The starting design was an antibody Fv set against nucleoid-associated protein KTR9_0362 from Actinomycetes, possibly just one domain of it. The structures here were modeled and the outcomes computed, so read every binding effect as a prediction.

Target: MAGLLAQAQQMQEKLLSAQNEIAATEVVGSAGNGLVTVTGNGTGEVTAVTIDPKVVDPDDVETLQDLLLGALADLSEKREQLASEKMGPLAGGLGGGLPGLGG

Starting Fv, numbered sequentially along each chain: VH: EVQLVQSGAEVKKPGESLKISCKGSGYRFNINRIGWVRQMPGKGLEWMGIINSKKDETRYSPSFQGQVTISADKSISTAYLQWSSLKASDTAMYYCARLLFLRKSYPFWGQGTLVTVSS VL: DIVMTQSPDSLAVSLGERATINCKSSQSLYDSDYNFNLLAWYQQKPGQPPKLLIYWASTRASGVPDRFSGSGSGTDFTLTISSLQAEDVAVYYCQQGYSSPLTFGQGTKVEIK

In silico complex, binder last:
Amino acid sequence: MAGLLAQAQQMQEKLLSAQNEIAATEVVGSAGNGLVTVTGNGTGEVTAVTIDPKVVDPDDVETLQDLLLGALADLSEKREQLASEKMGPLAGGLGGGLPGLGG
Amino acid sequence: EVQLVQSGAEVKKPGESLKISCKGSGYRFNINRIGWVRQMPGKGLEWMGIINSKKDETRYSPSFQGQVTISADKSISTAYLQWSSLKASDTAMYYCARLLFLRKSYPFWGQGTLVTVSS
Amino acid sequence: DIVMTQSPDSLAVSLGERATINCKSSQSLYDSDYNFNLLAWYQQKPGQPPKLLIYWASTRASGVPDRFSGSGSGTDFTLTISSLQAEDVAVYYCQQGYSSPLTFGQGTKVEIK
Repeated sequence: MAGLLAQAQQMQEKLLSAQNEIAATEVVGSAGNGLVTVTGNGTGEVTAVTIDPKVVDPDDVETLQDLLLGALADLSEKREQLASEKMGPLAGGLGGGLPGLGG
Repeated sequence: EVQLVQSGAEVKKPGESLKISCKGSGYRFNINRIGWVRQMPGKGLEWMGIINSKKDETRYSPSFQGQVTISADKSISTAYLQWSSLKASDTAMYYCARLLFLRKSYPFWGQGTLVTVSS
Repeated sequence: DIVMTQSPDSLAVSLGERATINCKSSQSLYDSDYNFNLLAWYQQKPGQPPKLLIYWASTRASGVPDRFSGSGSGTDFTLTISSLQAEDVAVYYCQQGYSSPLTFGQGTKVEIK
């Protein structure tokens, strides 16, 4: 009984530490070989967007839209990889399959 | 949401004239760069030419130069392809498509206009 | 005029298997101003207009499944369908956007074996 409580408390501390590390990690998604980038943290917040002026064309807004969607998708993929990396060791202790805690 | 709607199928005789249309609609649509593509029955795609209506410029494939006229009416968001004298060899499906300048490719296509020219 | 040559002319592939289509241009399609290869891939099903799959040789257009990928540079390009689905039966075309007149490859018909 006491050993199970201590083990549960230790697991809770590891989960909280992993969540904090994910939230503090900067993740960058990009598209078009860096023509558009989107920066966020591991919890889903987007903090910056960069757009190369070469892709700003009033007669071709659709390409910029696609590049933005691509950069956001890349960010999401990298965020999932971060969550898997940080939560994977903990999943073995929880019986597998702990989902990412970000967005 | 971007749509290119072409005029209906045409059945013509050799020597007759024809003007087919391609009307654009949708949020933030423009007809600034509309190209025309021919596809003869059972064959591949052939680029015919393009109009840049913002600059009043038209370019033709050498194979189609002098054979057709590409034009546009910006006030009704419509591009046109026309023949002064059709030939039986003009029997084909004709597509309009909007070029995106940065991509140099066509993400938006009309549904096609079938033109049949026979005696 | 830039000549675009596809190979093979037709291809039969089992469901779930990889399909590979090659496209070769008679001159380089690399645009140094934008740092892209101006090569696009289209899918055309019977009775339908072409649908853009890939632009800039390797950039997937919006809404295109990730089983479609493009690769290559300069004069040699490849479209790959990593796991062929029934709905992928179509004719595929490459297109250069480097110089006027724009030109298409002759097409590659993909069928289920």

The heavy chain faced an acidic loop and the helix after it. Its Asn32 and Lys54 engaged target Asp59, while in CDR-H3, Arg98 formed a salt bridge with target Glu62, Arg103 formed one with Asp66, and the backbone of Phe101 and Leu102 hydrogen-bonded to Asp60. Light-chain Tyr34, Phe36 and Trp56 lay against target Lys54, Leu35 and Thr63/Leu67, respectively. Each variant was compared with the template, meaning the best design so far.

Per the model, binding went down after heavy-chain Leu102Pro. The leucine had nestled among target Val55, Asp57, Asp60 and Thr63, and the variant could not be placed reliably. Proline lacks a backbone NH and restricts the loop, so it probably disrupted both that fit and the hydrogen bond to Asp60.

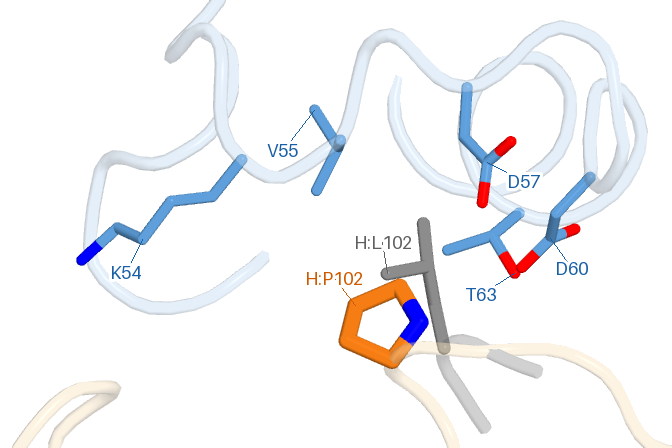
Heavy-chain Leu102Pro near target Val55, Asp57, Asp60 and Thr63, with the old side chain gray, the new one orange and target residues blue. Throughout, dashed lines are the polar contacts of just the one model drawn; the text goes by what most predictions agree on, which may be fewer bonds.

The way I saw it, heavy-chain Asn32Glu/light-chain Phe36Ile was a non-event for predicted binding. Glu32 traded a hydrogen bond to target Asp59 for contact between like charges, and Ile36 lost touch with target Leu35. Both looked unfavorable, so the contacts did not explain the tie.

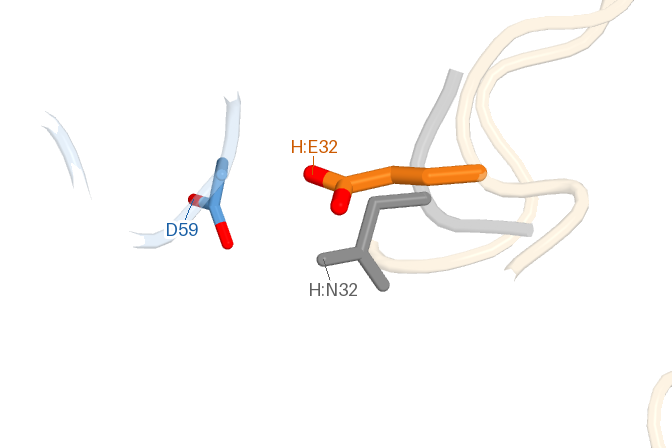
Heavy-chain Asn32Glu beside target Asp59.

Heavy-chain Leu102Pro/light-chain Phe36Ser yielded a binder predicted to grip less firmly. It gave up hydrophobic side chains facing target Val55 and Leu35, and no dependable pose emerged. Proline alone had already hurt, so the serine's share was unclear.

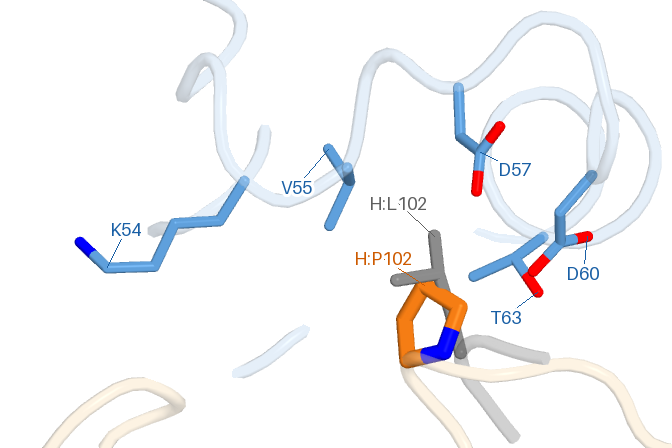
Heavy-chain Leu102Pro with target Val55, Asp57, Asp60 and Thr63.

Predicted binding dropped with heavy-chain Arg103Val. Besides pairing with target Asp66, the arginine had hydrogen-bonded to Thr63 and the Glu62 backbone. Valine could do none of that, and its branched shape may have suited the loop poorly, though the pose was too uncertain to tell.

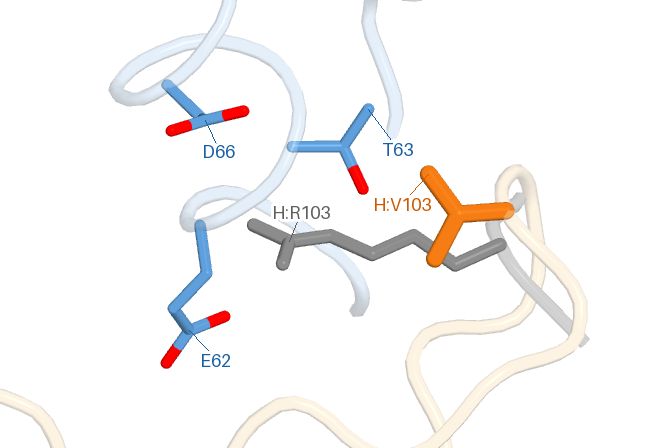
Heavy-chain Arg103Val near target Glu62, Thr63 and Asp66.

After heavy-chain Arg98Lys/Arg103Ser, modeled binding moved upward, and this variant became the template. Both arginines' salt bridges vanished, with Lys98 only grazing target Glu62 and Ser103 grazing Asp60 and Thr63. Heavy-chain Asn32 and light-chain Tyr34 also lost contacts, and light-chain Asp66 came near the like-charged target Glu77. However, light-chain Tyr55 now rested against target Asp66. Perhaps the interface resettled around that tyrosine, but neither substitution could be credited alone.

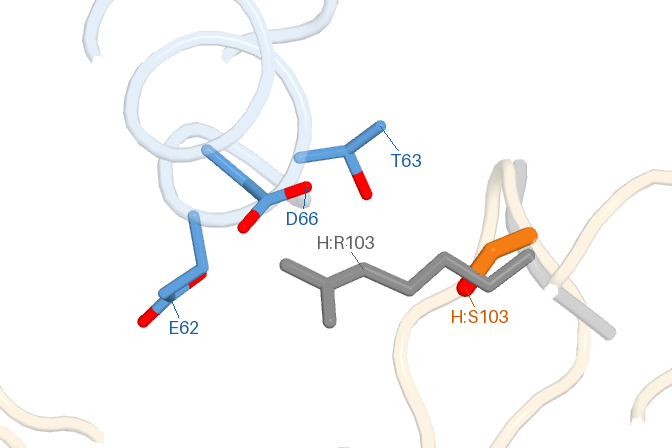
Heavy-chain Arg103Ser near target Glu62, Thr63 and Asp66.

I read heavy-chain Ser103Gly/light-chain Tyr55Arg as a large predicted loss. Tyr55, a framework residue, had provided both a ring surface and a hydrogen bond for target Asp66, whereas Ser103 had made only glancing contact. No convincing pose remained. Arginine may have been a poor stand-in for the ring despite its complementary charge, and glycine may have loosened CDR-H3.

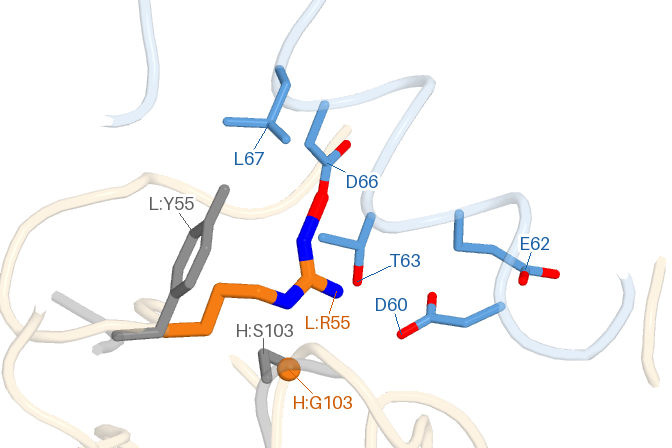
Light-chain Tyr55Arg and heavy-chain Ser103Gly with target Asp60, Glu62, Thr63, Asp66 and Leu67.

Heavy-chain Lys54Arg/Leu100Ser gave a binder expected to hold the target far less firmly. Lys54 had been paired with target Asp59 and Leu100 had leaned on Glu62, but the variant found no settled position. Since arginine kept the charge, I suspected the loss of leucine's bulk, although the two were never separated.

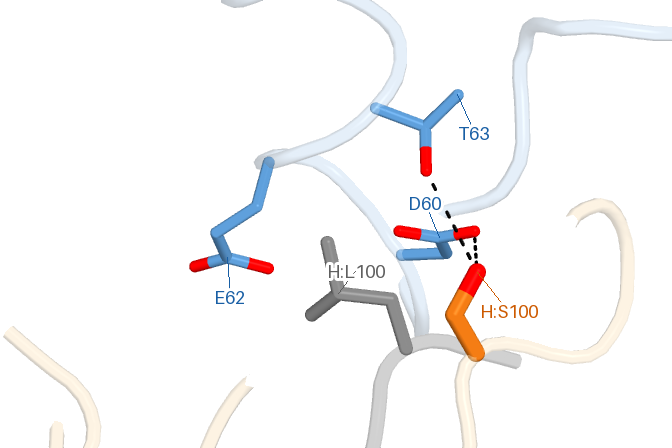
Heavy-chain Leu100Ser near target Asp60, Glu62 and Thr63.

Computed binding fell with light-chain Ser58Phe/Thr59His. These small CDR-L2 residues had only brushed the target, Ser58 at Asn33 and Thr59 at Gly32 and Leu67. Phe58 now pressed against Asn33 and His59 against Leu67. Closer contact did not account for a decline, unless the rings crowded this edge.

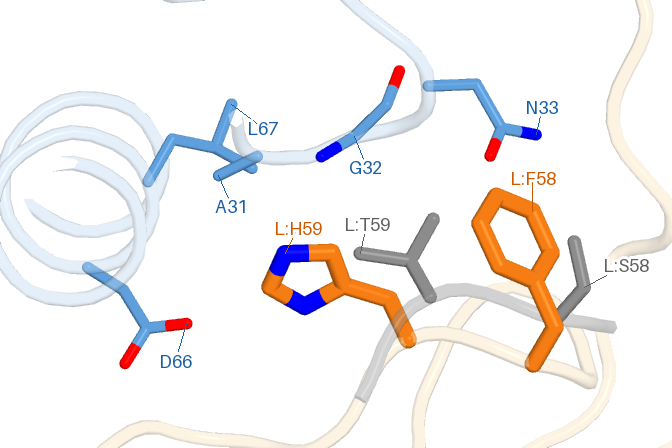
Light-chain Ser58Phe/Thr59His near target Gly32, Asn33, Asp66 and Leu67.

The model had binding moving upward after light-chain Ala61Arg, which was carried into the template. Like the alanine, Arg61 merely skimmed target Asp66, with no salt bridge. Elsewhere, light-chain Tyr34 gained a backbone hydrogen bond with target Lys54. That bond, or longer-range attraction to the acidic surface, may have supplied the benefit.

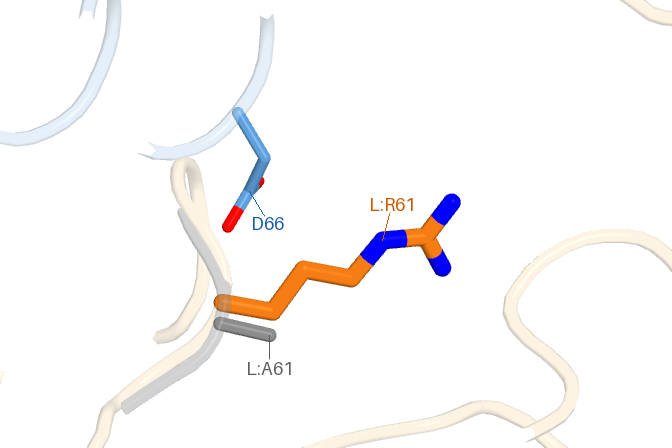
Light-chain Ala61Arg beside target Asp66.

To my eye, light-chain Tyr55Asn/Ser58Gly was a major loss for predicted binding. The model could not seat this variant with any certainty. Ser58 had hardly met target Asn33, so the likelier cause was replacing the tyrosine at target Asp66 with a short amide that had neither its reach nor its flat face.

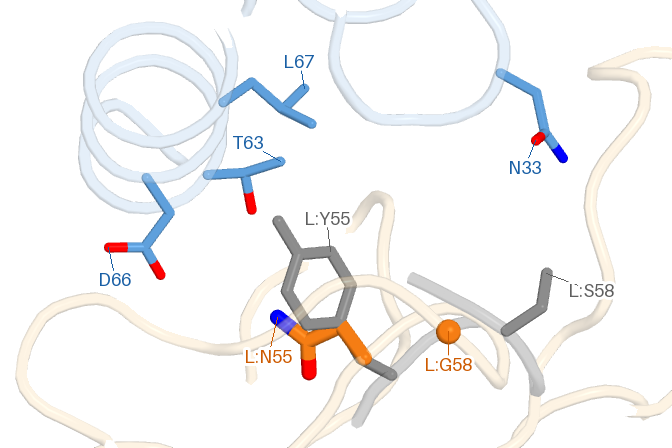
Light-chain Tyr55Asn/Ser58Gly near target Asn33, Thr63, Asp66 and Leu67.

Light-chain Tyr55Gly alone produced a binder with a much weaker predicted grip and no trustworthy pose. This isolated the position: removing the side chain that covered and hydrogen-bonded to target Asp66 was enough for a large loss. It strengthened the case that the earlier Tyr55 variants had suffered for the same reason.

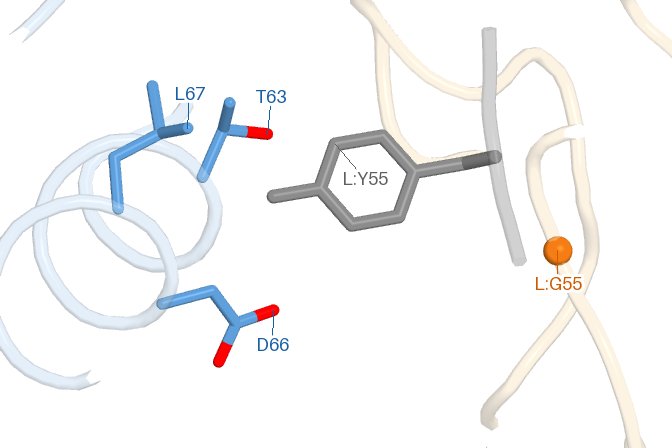
Light-chain Tyr55Gly near target Thr63, Asp66 and Leu67.

Expected binding rose with heavy-chain Lys98Arg/Phe101Lys, making this the new template. The restored Arg98 recovered its salt bridge with target Glu62. Phe101 had lain against target Asp57, whereas Lys101 ran along Asp57 and Asp60, formed salt bridges with Asp57 and Asp59, and kept the backbone bond to Asp60. Heavy-chain Arg33 also gained a hydrogen bond to the target Asp59 backbone. A flexible cation plausibly suited this aspartate cluster better than a phenyl ring, though either substitution could have driven the gain.

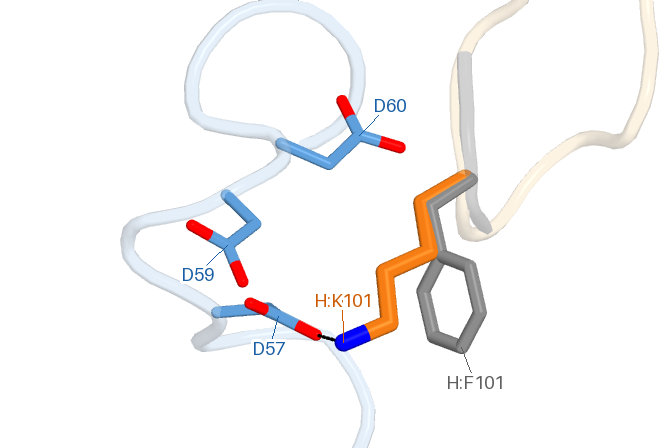
Heavy-chain Phe101Lys among target Asp57, Asp59 and Asp60.

In the model, binding moved neither up nor down after heavy-chain Ser103Met. Methionine lay along target Thr63 and Asp66, where serine had scarcely reached Asp60 and Thr63. There was evidently room for a flexible side chain, but nonpolar contact with these polar residues seemed to add little.

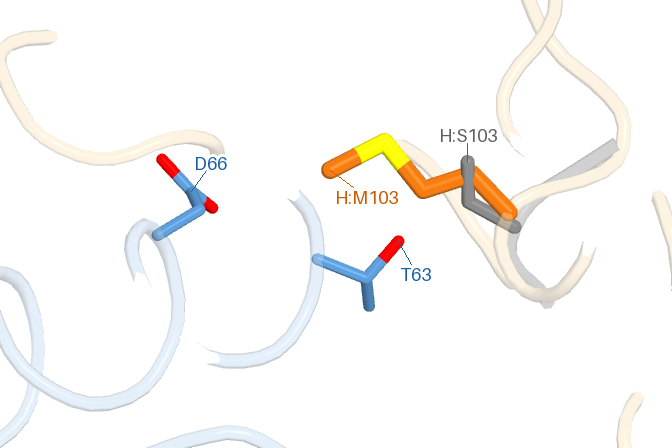
Heavy-chain Ser103Met beside target Thr63 and Asp66.

As I saw it, heavy-chain Ser103Met/light-chain Leu102Tyr made no real difference to predicted binding. Met103 again met target Thr63, and the CDR-L3 position had no lasting target contact as either leucine or tyrosine. Heavy-chain Arg33 lost its bond to the target Asp59 backbone, apparently at little cost.

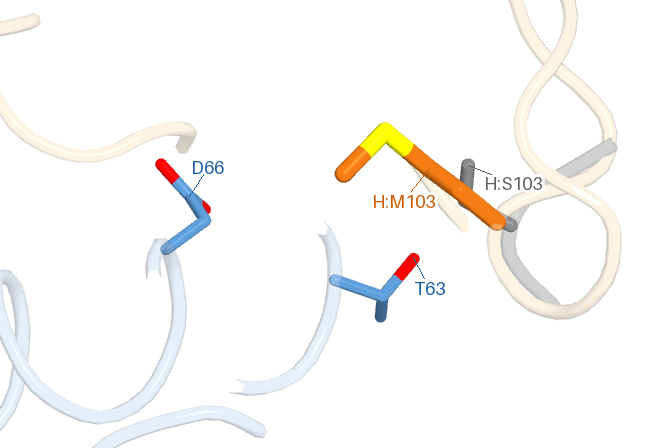
Heavy-chain Ser103Met with target Thr63 and Asp66.

Light-chain Leu102Tyr by itself left a binder predicted to grip about as firmly as the template. Neither side chain steadily engaged the target, so the added ring and hydroxyl presumably had nothing there to work with.

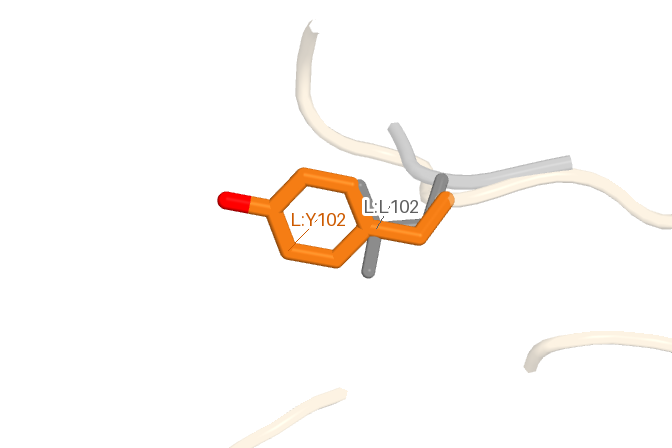
Light-chain Leu102Tyr, with no target residue near enough to draw.

Modeled binding declined with heavy-chain Arg33His/light-chain Tyr55Met. His33 lost the hydrogen bond to the target Asp59 backbone, and Met55 only skirted target Thr63, Asp66 and Leu67. Heavy-chain Leu100 picked up contact with target Asp60, without making up the difference. Because the Arg33 bond had disappeared harmlessly before, I leaned toward the missing tyrosine as the cause.

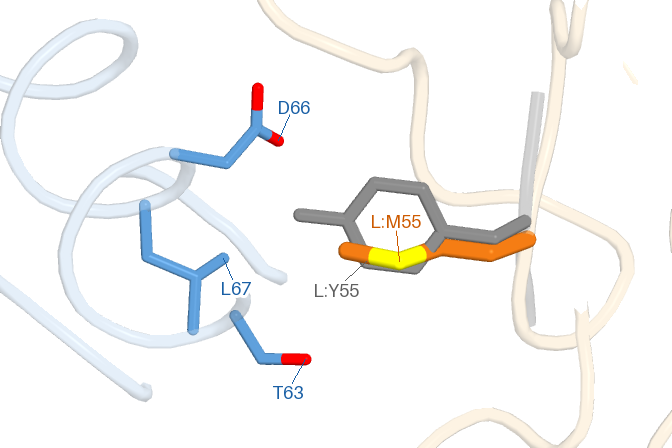
Light-chain Tyr55Met near target Thr63, Asp66 and Leu67.

The best design overall carried heavy-chain Phe101Lys/Arg103Ser and light-chain Ala61Arg, with heavy-chain position 98 back at arginine. Its predicted binding was far better than that of the starting design, and its interface was modeled with confidence.

Final Fv: VH: EVQLVQSGAEVKKPGESLKISCKGSGYRFNINRIGWVRQMPGKGLEWMGIINSKKDETRYSPSFQGQVTISADKSISTAYLQWSSLKASDTAMYYCARLLKLSKSYPFWGQGTLVTVSS VL: DIVMTQSPDSLAVSLGERATINCKSSQSLYDSDYNFNLLAWYQQKPGQPPKLLIYWASTRRSGVPDRFSGSGSGTDFTLTISSLQAEDVAVYYCQQGYSSPLTFGQGTKVEIK

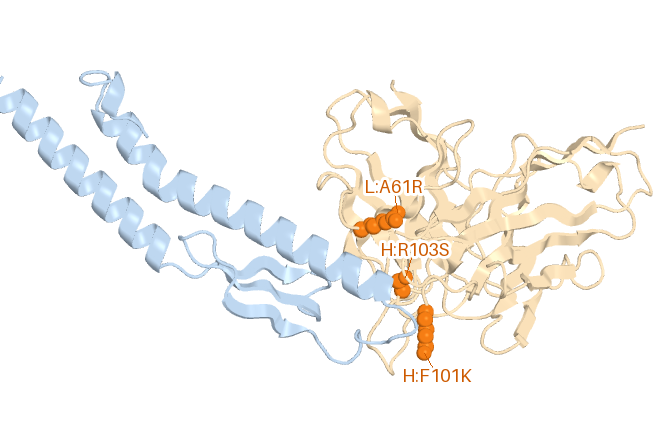
The whole final complex, with the target pale blue, the binder pale orange and side chains that differ from the start as orange spheres.

For this target, the predictions favored positive side chains around the acidic stretch: heavy-chain Lys101 at target Asp57 and Asp59, Lys54 at Asp59, and Arg98 at Glu62. Between them, they favored leucines at heavy-chain 100 and 102, with the backbone of 101 and 102 free to bond to target Asp60. Heavy-chain 103 did well as serine or methionine.

On the light chain, the clearest preference was for Tyr55, offering a ring and a hydrogen bond to target Asp66, with arginine favored nearby at 61. Trp56 covered target Leu35, Thr63 and Leu67, though it was never varied. The predictions argued against proline at heavy-chain 102, valine at heavy-chain 103, paired bulky rings at light-chain 58 and 59, and replacing light-chain Tyr55, even with a residue whose charge seemed to match the target.